Engineer: A glutamate on a strand of the target, rod shape-determining protein RodA from Neisseriaceae, meets both CDR1 and CDR3 of a nanobody.

The target is: MQFNDQTPLAPVAIDSYTAGEIIINQTAYTHNVQLGDNVALFAHASPHDLTLADFQAALHAGAQIILIGTGEKQQFLSPKLAAALSAHGAALECMTTAAACRTYALLASEGRRVWAWLWV

The starting nanobody is: EVQLVESGGGLVQPGGSLRLSCAASGFTLNGNLYIHWVRRAPGKGEELVARILLGIGATYYADSVKGRFTISADISKNTAYLQMNSLRVEDTAVYYCARQEFGLSWSPGFDGADHWGQGTLVTVSS

In silico complex, binder last:
């Protein structure tokens, strides 16, 4: 356990995830969540509805990894979107939401600049 | 030199099993890597059969092999595996393993792989 007044706490901490519910900073969410500087809800029904415009805040914040939790089943997004994000310096990584939660926690603990879109 | 060497292919009857190995040398398998198994059947393009993200153990399987194939890795032996059960004639292909670093590739799937093995032939026939 780390308590350190000189080290910032992570602004977004995933406490747990099961299908249909994610707990972040002790708050339960039953809707899809975007994790960046804070937690936000988003309305896209499918990962395939994402476009480059959805990532503008993450790119502005300097995110190096865009992490997509595609729900219970792994989905792959278009190569065109991945190439566009790469041209702006961000790697697009897609996996199930359960895997994305574990990956997000690991990357955040390493200080990596990751923003996530999670279908819950 | 970074190398991946597949082995374990061969001739097997339908319904049989094979275990493919992918031995890594020149680098150590680690948690920041995807390992892919990709196959190419005669007259067909490449198909991503399975992949694993080593750091968290997350796997993907093509629908055509789901429930029959299992990808795994043993970091202590620097080797990844593909266990293939209930083999069918349509599984006949050259099987390749490939490495891709997480977070450095823009391409979804296996197009971002930076190192490939030479492949091992699996033939499923009566």
């Amino acid at each position: 356990m780390q308590f350190n007044d000189q080290t910032p706490l992570a602004p977004v901490a995933i406490d747990s995830y099961t299908a249909g519910e994610i707990i972040i900073n002790q708050t339960a969410y039953t809707h899809n969540v975007q994790l960046g500087d804070n937690v936000a809800l988003f309305a896209h029904a499918s990962p395939h509805d994402l476009t480059l415009a959805d990532f503008q805040a993450a790119l502005h914040a300097g995110a190096q990894i865009i992490l997509i939790g595609t729900g219970e089943k792994q989905q792959f997004l278009s190569p065109k979107l991945a190439a566009a994000l790469s041209a702006h310096g961000a790697a697009l990584e897609c996996m199930t939401t359960a895997a994305a939660c574990r990956t997000y926690a690991l990357l955040a603990s390493e200080g990596r600049r990751v923003w996530a879109w999670l279908w819950v | 030199e970074v190398q991946l060497v597949e082995s374990g292919g061969g001739l097997v009857q339908p319904g049989g099993s094979l275990r493919l190995s992918c031995a890594a040398s020149g680098f150590t398998l680690n948690g920041n890597l995807y390992i892919h198994w990709v196959r190419r059947a005669p007259g067909k393009g490449e198909e991503l059969v399975a992949r694993i993200l080593l750091g968290i153990g997350a796997t993907y399987y093509a629908d055509s092999v789901k429930g029959r194939f299992t990808i795994s890795a043993d970091i202590s032996k620097n080797t990844a595996y593909l266990q293939m059960n209930s083999l069918r004639v349509e599984d006949t292909a050259v099987y390749y393993c490939a490495r891709q670093e997480f977070g450095l590739s823009w391409s979804p799937g296996f197009d971002g792989a930076d190192h490939w093995g030479q492949g091992t032939l699996v033939t499923v026939s009566s």

Analyst: That is target E93, numbering each chain sequentially rather than by an antibody scheme. It hydrogen-bonds to binder Y34 and the backbone of G103, with binder F102 alongside. All structures and binding changes here are computed, not measured.

Engineer: With the start as our reference, do the binder substitutions W106F and P108D help or hurt?

Analyst: Neither, by prediction. In CDR3, W106 rests on target helix residues A82, A83 and S86, which the smaller phenylalanine only grazes. D108 keeps proline's contact with target F76 and trades P79 for L77, hydrogen-bonding to its backbone. Loss and gain may cancel. The reference stands.

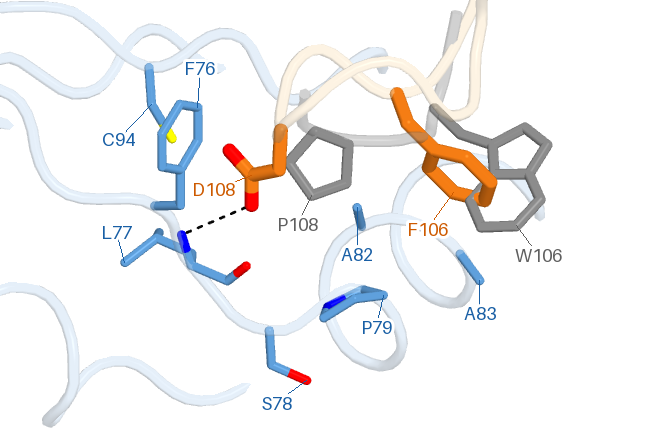
W106F and P108D near target F76, L77 and A82, with old side chains gray, new ones orange and target residues blue. In every panel, a dashed line is a polar contact in that particular model; the text goes by what most predictions agree on, which may be fewer bonds.

Engineer: Does N30R with W106F disrupt association?

Analyst: No, predicted association is about the same, so neither is kept. CDR1 position 30 has no lasting target contact either way. F106 holds only target A82, suggesting that this helix tolerates a smaller ring.

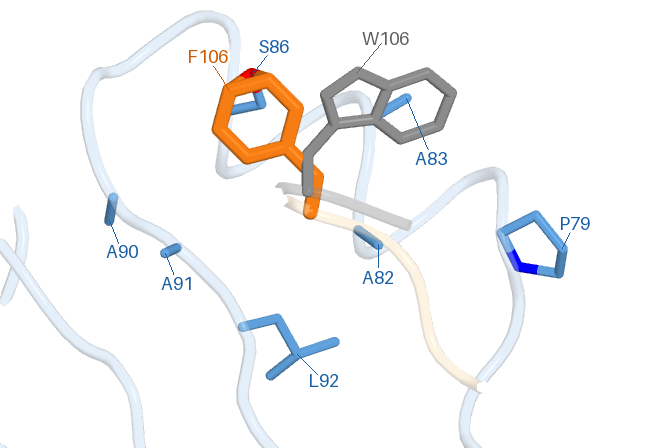
W106F beside target A82, A83 and S86.

Engineer: What happens to binding with G103Y and P108Y?

Analyst: It likely falls sharply. The binder can no longer be placed reliably, so its new contacts are unknown. In the reference, G103 bonds to target E93 and P108 lies against target F76 and P79. Either tyrosine might crowd CDR3.

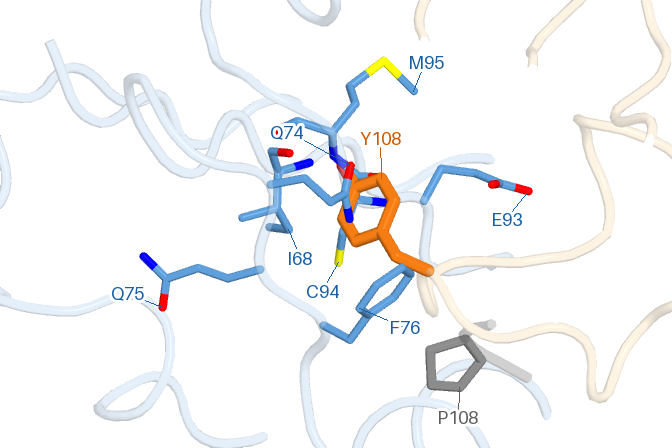
P108Y, overlaid on the reference pose, near target Q74, F76 and C94.

Engineer: Do G103A and S105Q help or hurt?

Analyst: They hurt badly in the prediction, leaving no dependable pose. S105 only brushes target A91 and E93 in the reference. Perhaps even a methyl at 103 obstructs the backbone's approach to E93, though the glutamine could also be responsible.

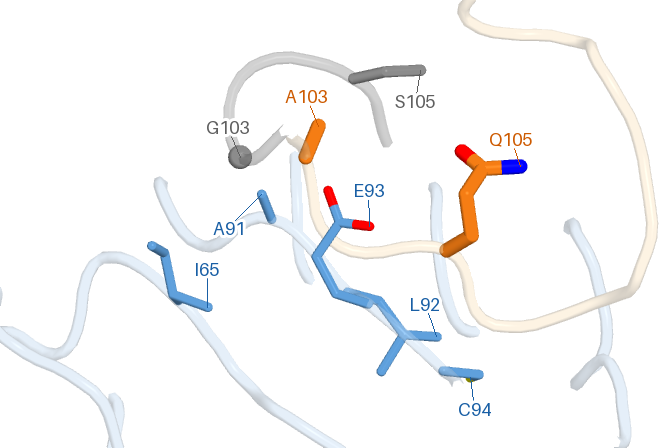
G103A and S105Q, overlaid on the reference pose, near target A91 and E93.

Engineer: Does N32L disrupt association?

Analyst: No, it is predicted to promote it, and this variant becomes the reference. In CDR1, asparagine skims target R112, whereas leucine settles against target L106, plausibly covering a hydrophobic spot on that helix. Elsewhere, binder I56 gains target R102 and T103, while W106 loses target A82 and P108 loses target F76.

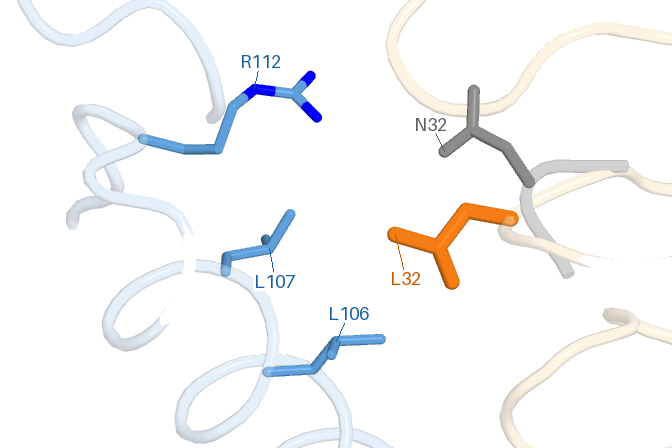
N32L near target L106, L107 and R112.

Engineer: What happens to binding in the L104G variant?

Analyst: It likely stays put, as does the reference. This CDR3 leucine only grazes target A91 and E93, and glycine still grazes A91, so the side chain seems to add little.

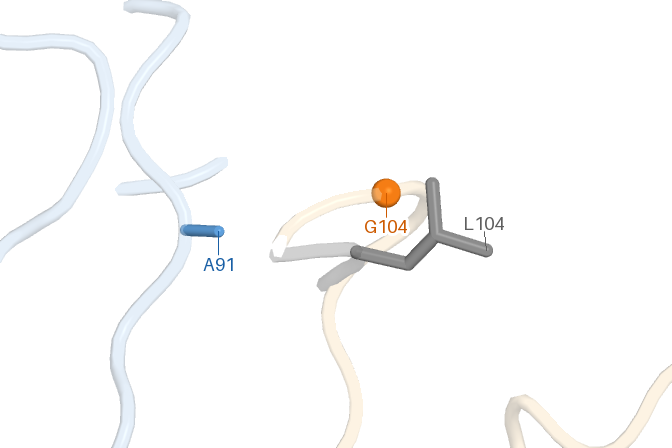
L104G beside target A91.

Engineer: Do L104A and D111G help or hurt?

Analyst: They help predicted binding, and both carry forward. A104 retains the faint contacts with target A91 and E93, while CDR3 position 111 has no steady partner before or after. The contacts don't explain the gain or show which substitution supplies it.

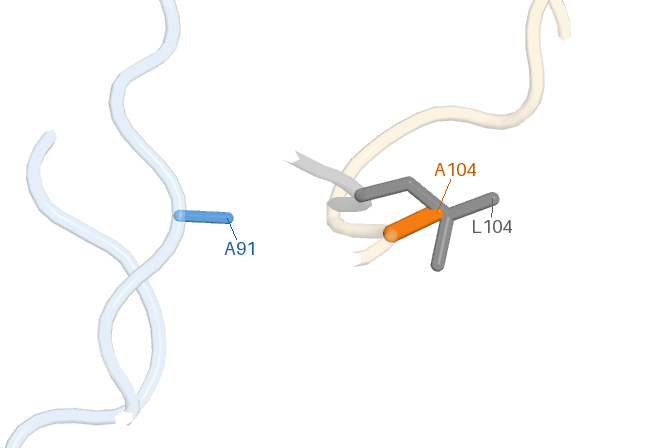
L104A beside target A91.

Engineer: Does L53I with S105E disrupt association?

Analyst: Yes, severely in the prediction, which yields no trustworthy pose. In the reference, L53 in CDR2 sits against target M95, and S105 lightly touches target S86. Branching nearer the backbone may fit M95 poorly, or the added negative charge may be unwelcome.

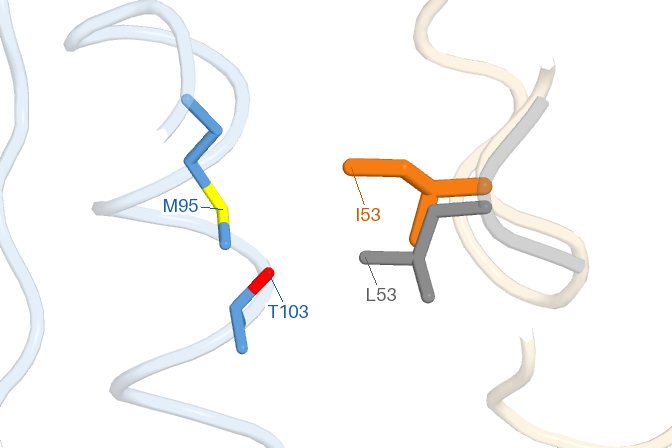
L53I near target M95 and T103.

Engineer: What happens to binding with R51Y and S105T?

Analyst: It likely goes up, and both join the reference. In CDR2, R51 hydrogen-bonds to target Q74 and the backbone of C94. Tyrosine gives up C94 but keeps the Q74 bond and lies against Q74 and F76, a loop that may suit a ring with a polar tip. Binder framework residue D63 gains a salt bridge to target K73. T105, like serine, just brushes target S86. This pair alone cannot assign the credit.

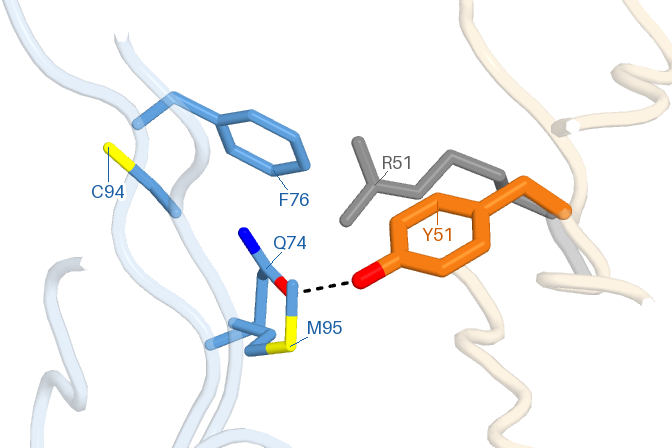
R51Y near target Q74, F76 and C94.

Engineer: Does A58D help or hurt?

Analyst: It hurts predicted binding greatly. This CDR2 alanine hardly reaches target A99 and R102, while aspartate presses on A99 and forms a salt bridge with R102. Those contacts look favorable and don't explain the loss. Accommodating a larger group and stripping water from its charge may cost more than the bridge returns.

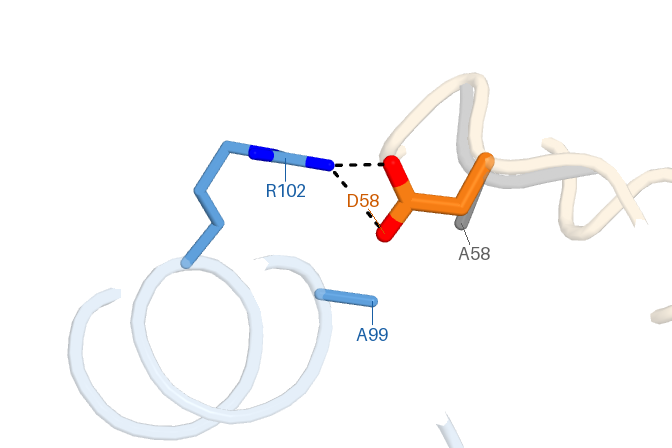
A58D beside target A99 and R102.

Engineer: Do I56T and P108K disrupt association?

Analyst: Yes, modelled association is far weaker. I56 in CDR2 spans target R102, T103 and L106. T56 adds a hydrogen bond from its backbone to R102 but loses L106, and binder L53 comes off target M95. Position 108 now lacks steady contact as either proline or lysine. Reduced hydrophobic coverage is a plausible cause, though the lysine may contribute.

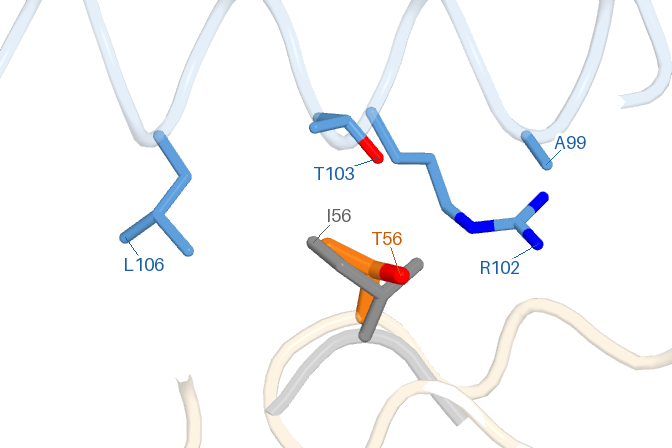
I56T near target R102, T103 and L106.

Engineer: What happens to binding in the T105S variant?

Analyst: It likely holds level, so T105 stays. Both residues skim target S86, and serine also skims A90, A91 and L92, while binder W106 loses its backbone bond to S86. Since undoing S105T matters so little, R51Y probably supplies that pair's gain.

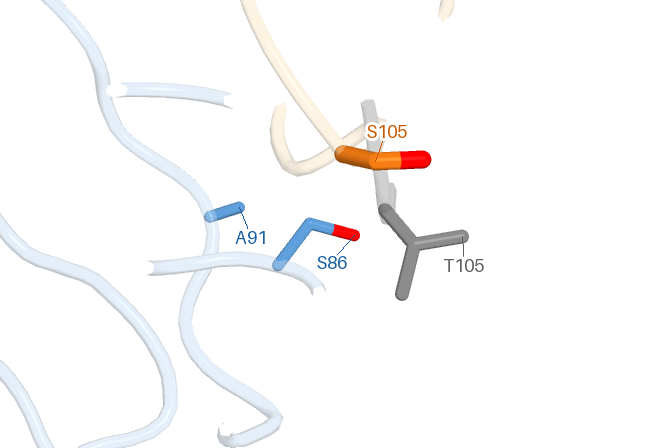
T105S beside target S86 and A91.

Engineer: Do Y51V and F102R help or hurt?

Analyst: They are predicted to hurt severely, and the binder's placement becomes uncertain. Valine removes the ring and hydroxyl facing target Q74 and F76. Arginine puts a charge where F102 nestles among target I65, E93, T103 and L107, a substantially nonpolar patch. Either change might suffice.

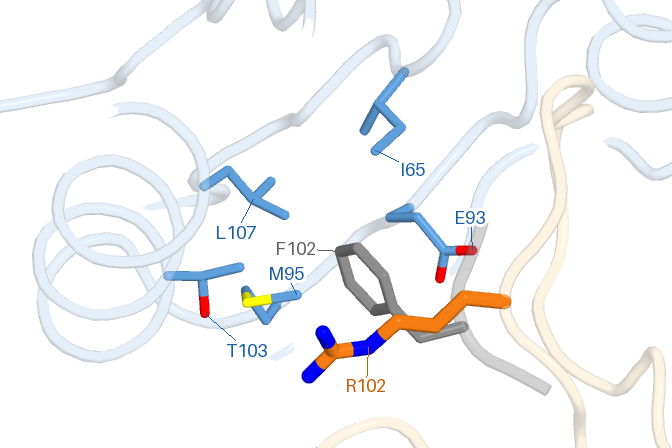
F102R, overlaid on the reference pose, among target I65, E93, T103 and L107.

Engineer: Does L53V with G103N disrupt association?

Analyst: Yes, computed association drops steeply, with no reliable pose. Valine shortens the side chain that meets target M95, and asparagine adds bulk where the backbone bonds to target E93. Their effects cannot be separated.

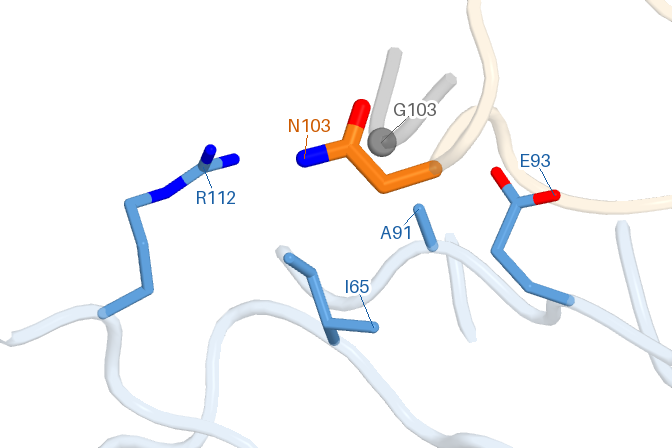
G103N, overlaid on the reference pose, near target I65, A91 and E93.

Engineer: What happens to binding with L32F and A58V?

Analyst: It likely goes down. F32 keeps leucine's contact with target L106, and V58 leans more firmly on target A99. However, binder L53 loses target M95 and I56 loses target R102, so the added bulk may shift CDR2.

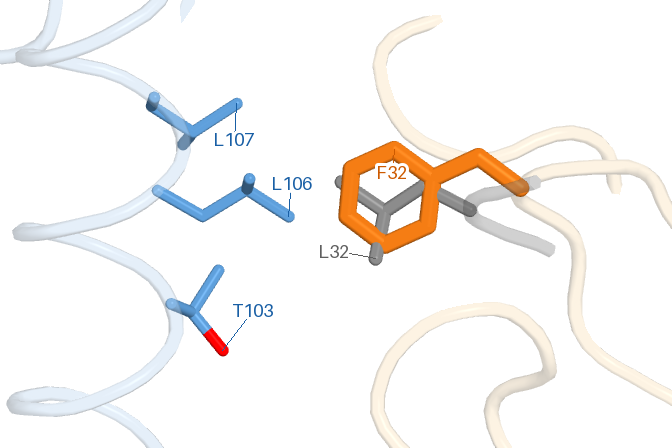
L32F near target T103, L106 and L107.

Engineer: Which variant ranks highest overall?

Analyst: The one carrying N32L, R51Y, L104A, S105T and D111G. Its predicted binding is far better than the start's, with moderate confidence in the modelled interface.

Its sequence is: EVQLVESGGGLVQPGGSLRLSCAASGFTLNGLLYIHWVRRAPGKGEELVAYILLGIGATYYADSVKGRFTISADISKNTAYLQMNSLRVEDTAVYYCARQEFGATWSPGFGGADHWGQGTLVTVSS

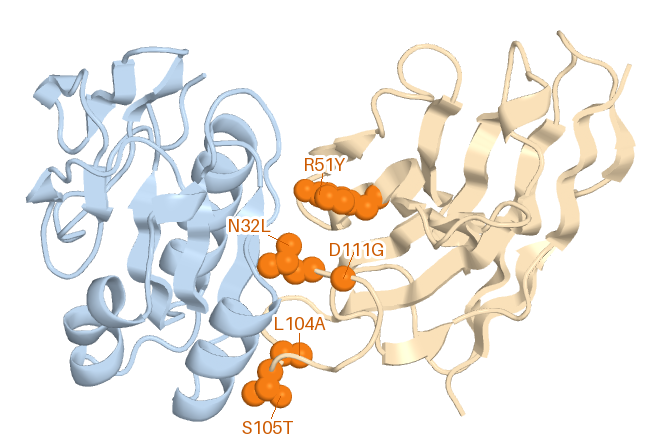
The final complex, with the target pale blue, the binder pale orange and side chains that differ from the start as orange spheres.

Engineer: What does this target want from a binder?

Analyst: The predictions favor keeping binder Y34, F102 and G103 around target E93, with aliphatic L32, L53 and I56 covering target M95 and the helix from R102 to L106. Tyrosine appears preferable to arginine at binder position 51, joining Y60 against target Q74 and F76, while framework L48 meets F76 and acidic D63 pairs with target K73. Binder W106 covers the helix around target A83, though phenylalanine seems tolerated. Y34, L48, Y60 and D63 are supported by modelled contacts alone.

The predictions disfavor aspartate at binder position 58, even with a salt bridge, so alanine is the safer choice. Replacing L53, I56, F102 or G103, or enlarging 32 and 58 together, also looks risky, although that evidence comes entirely from paired substitutions.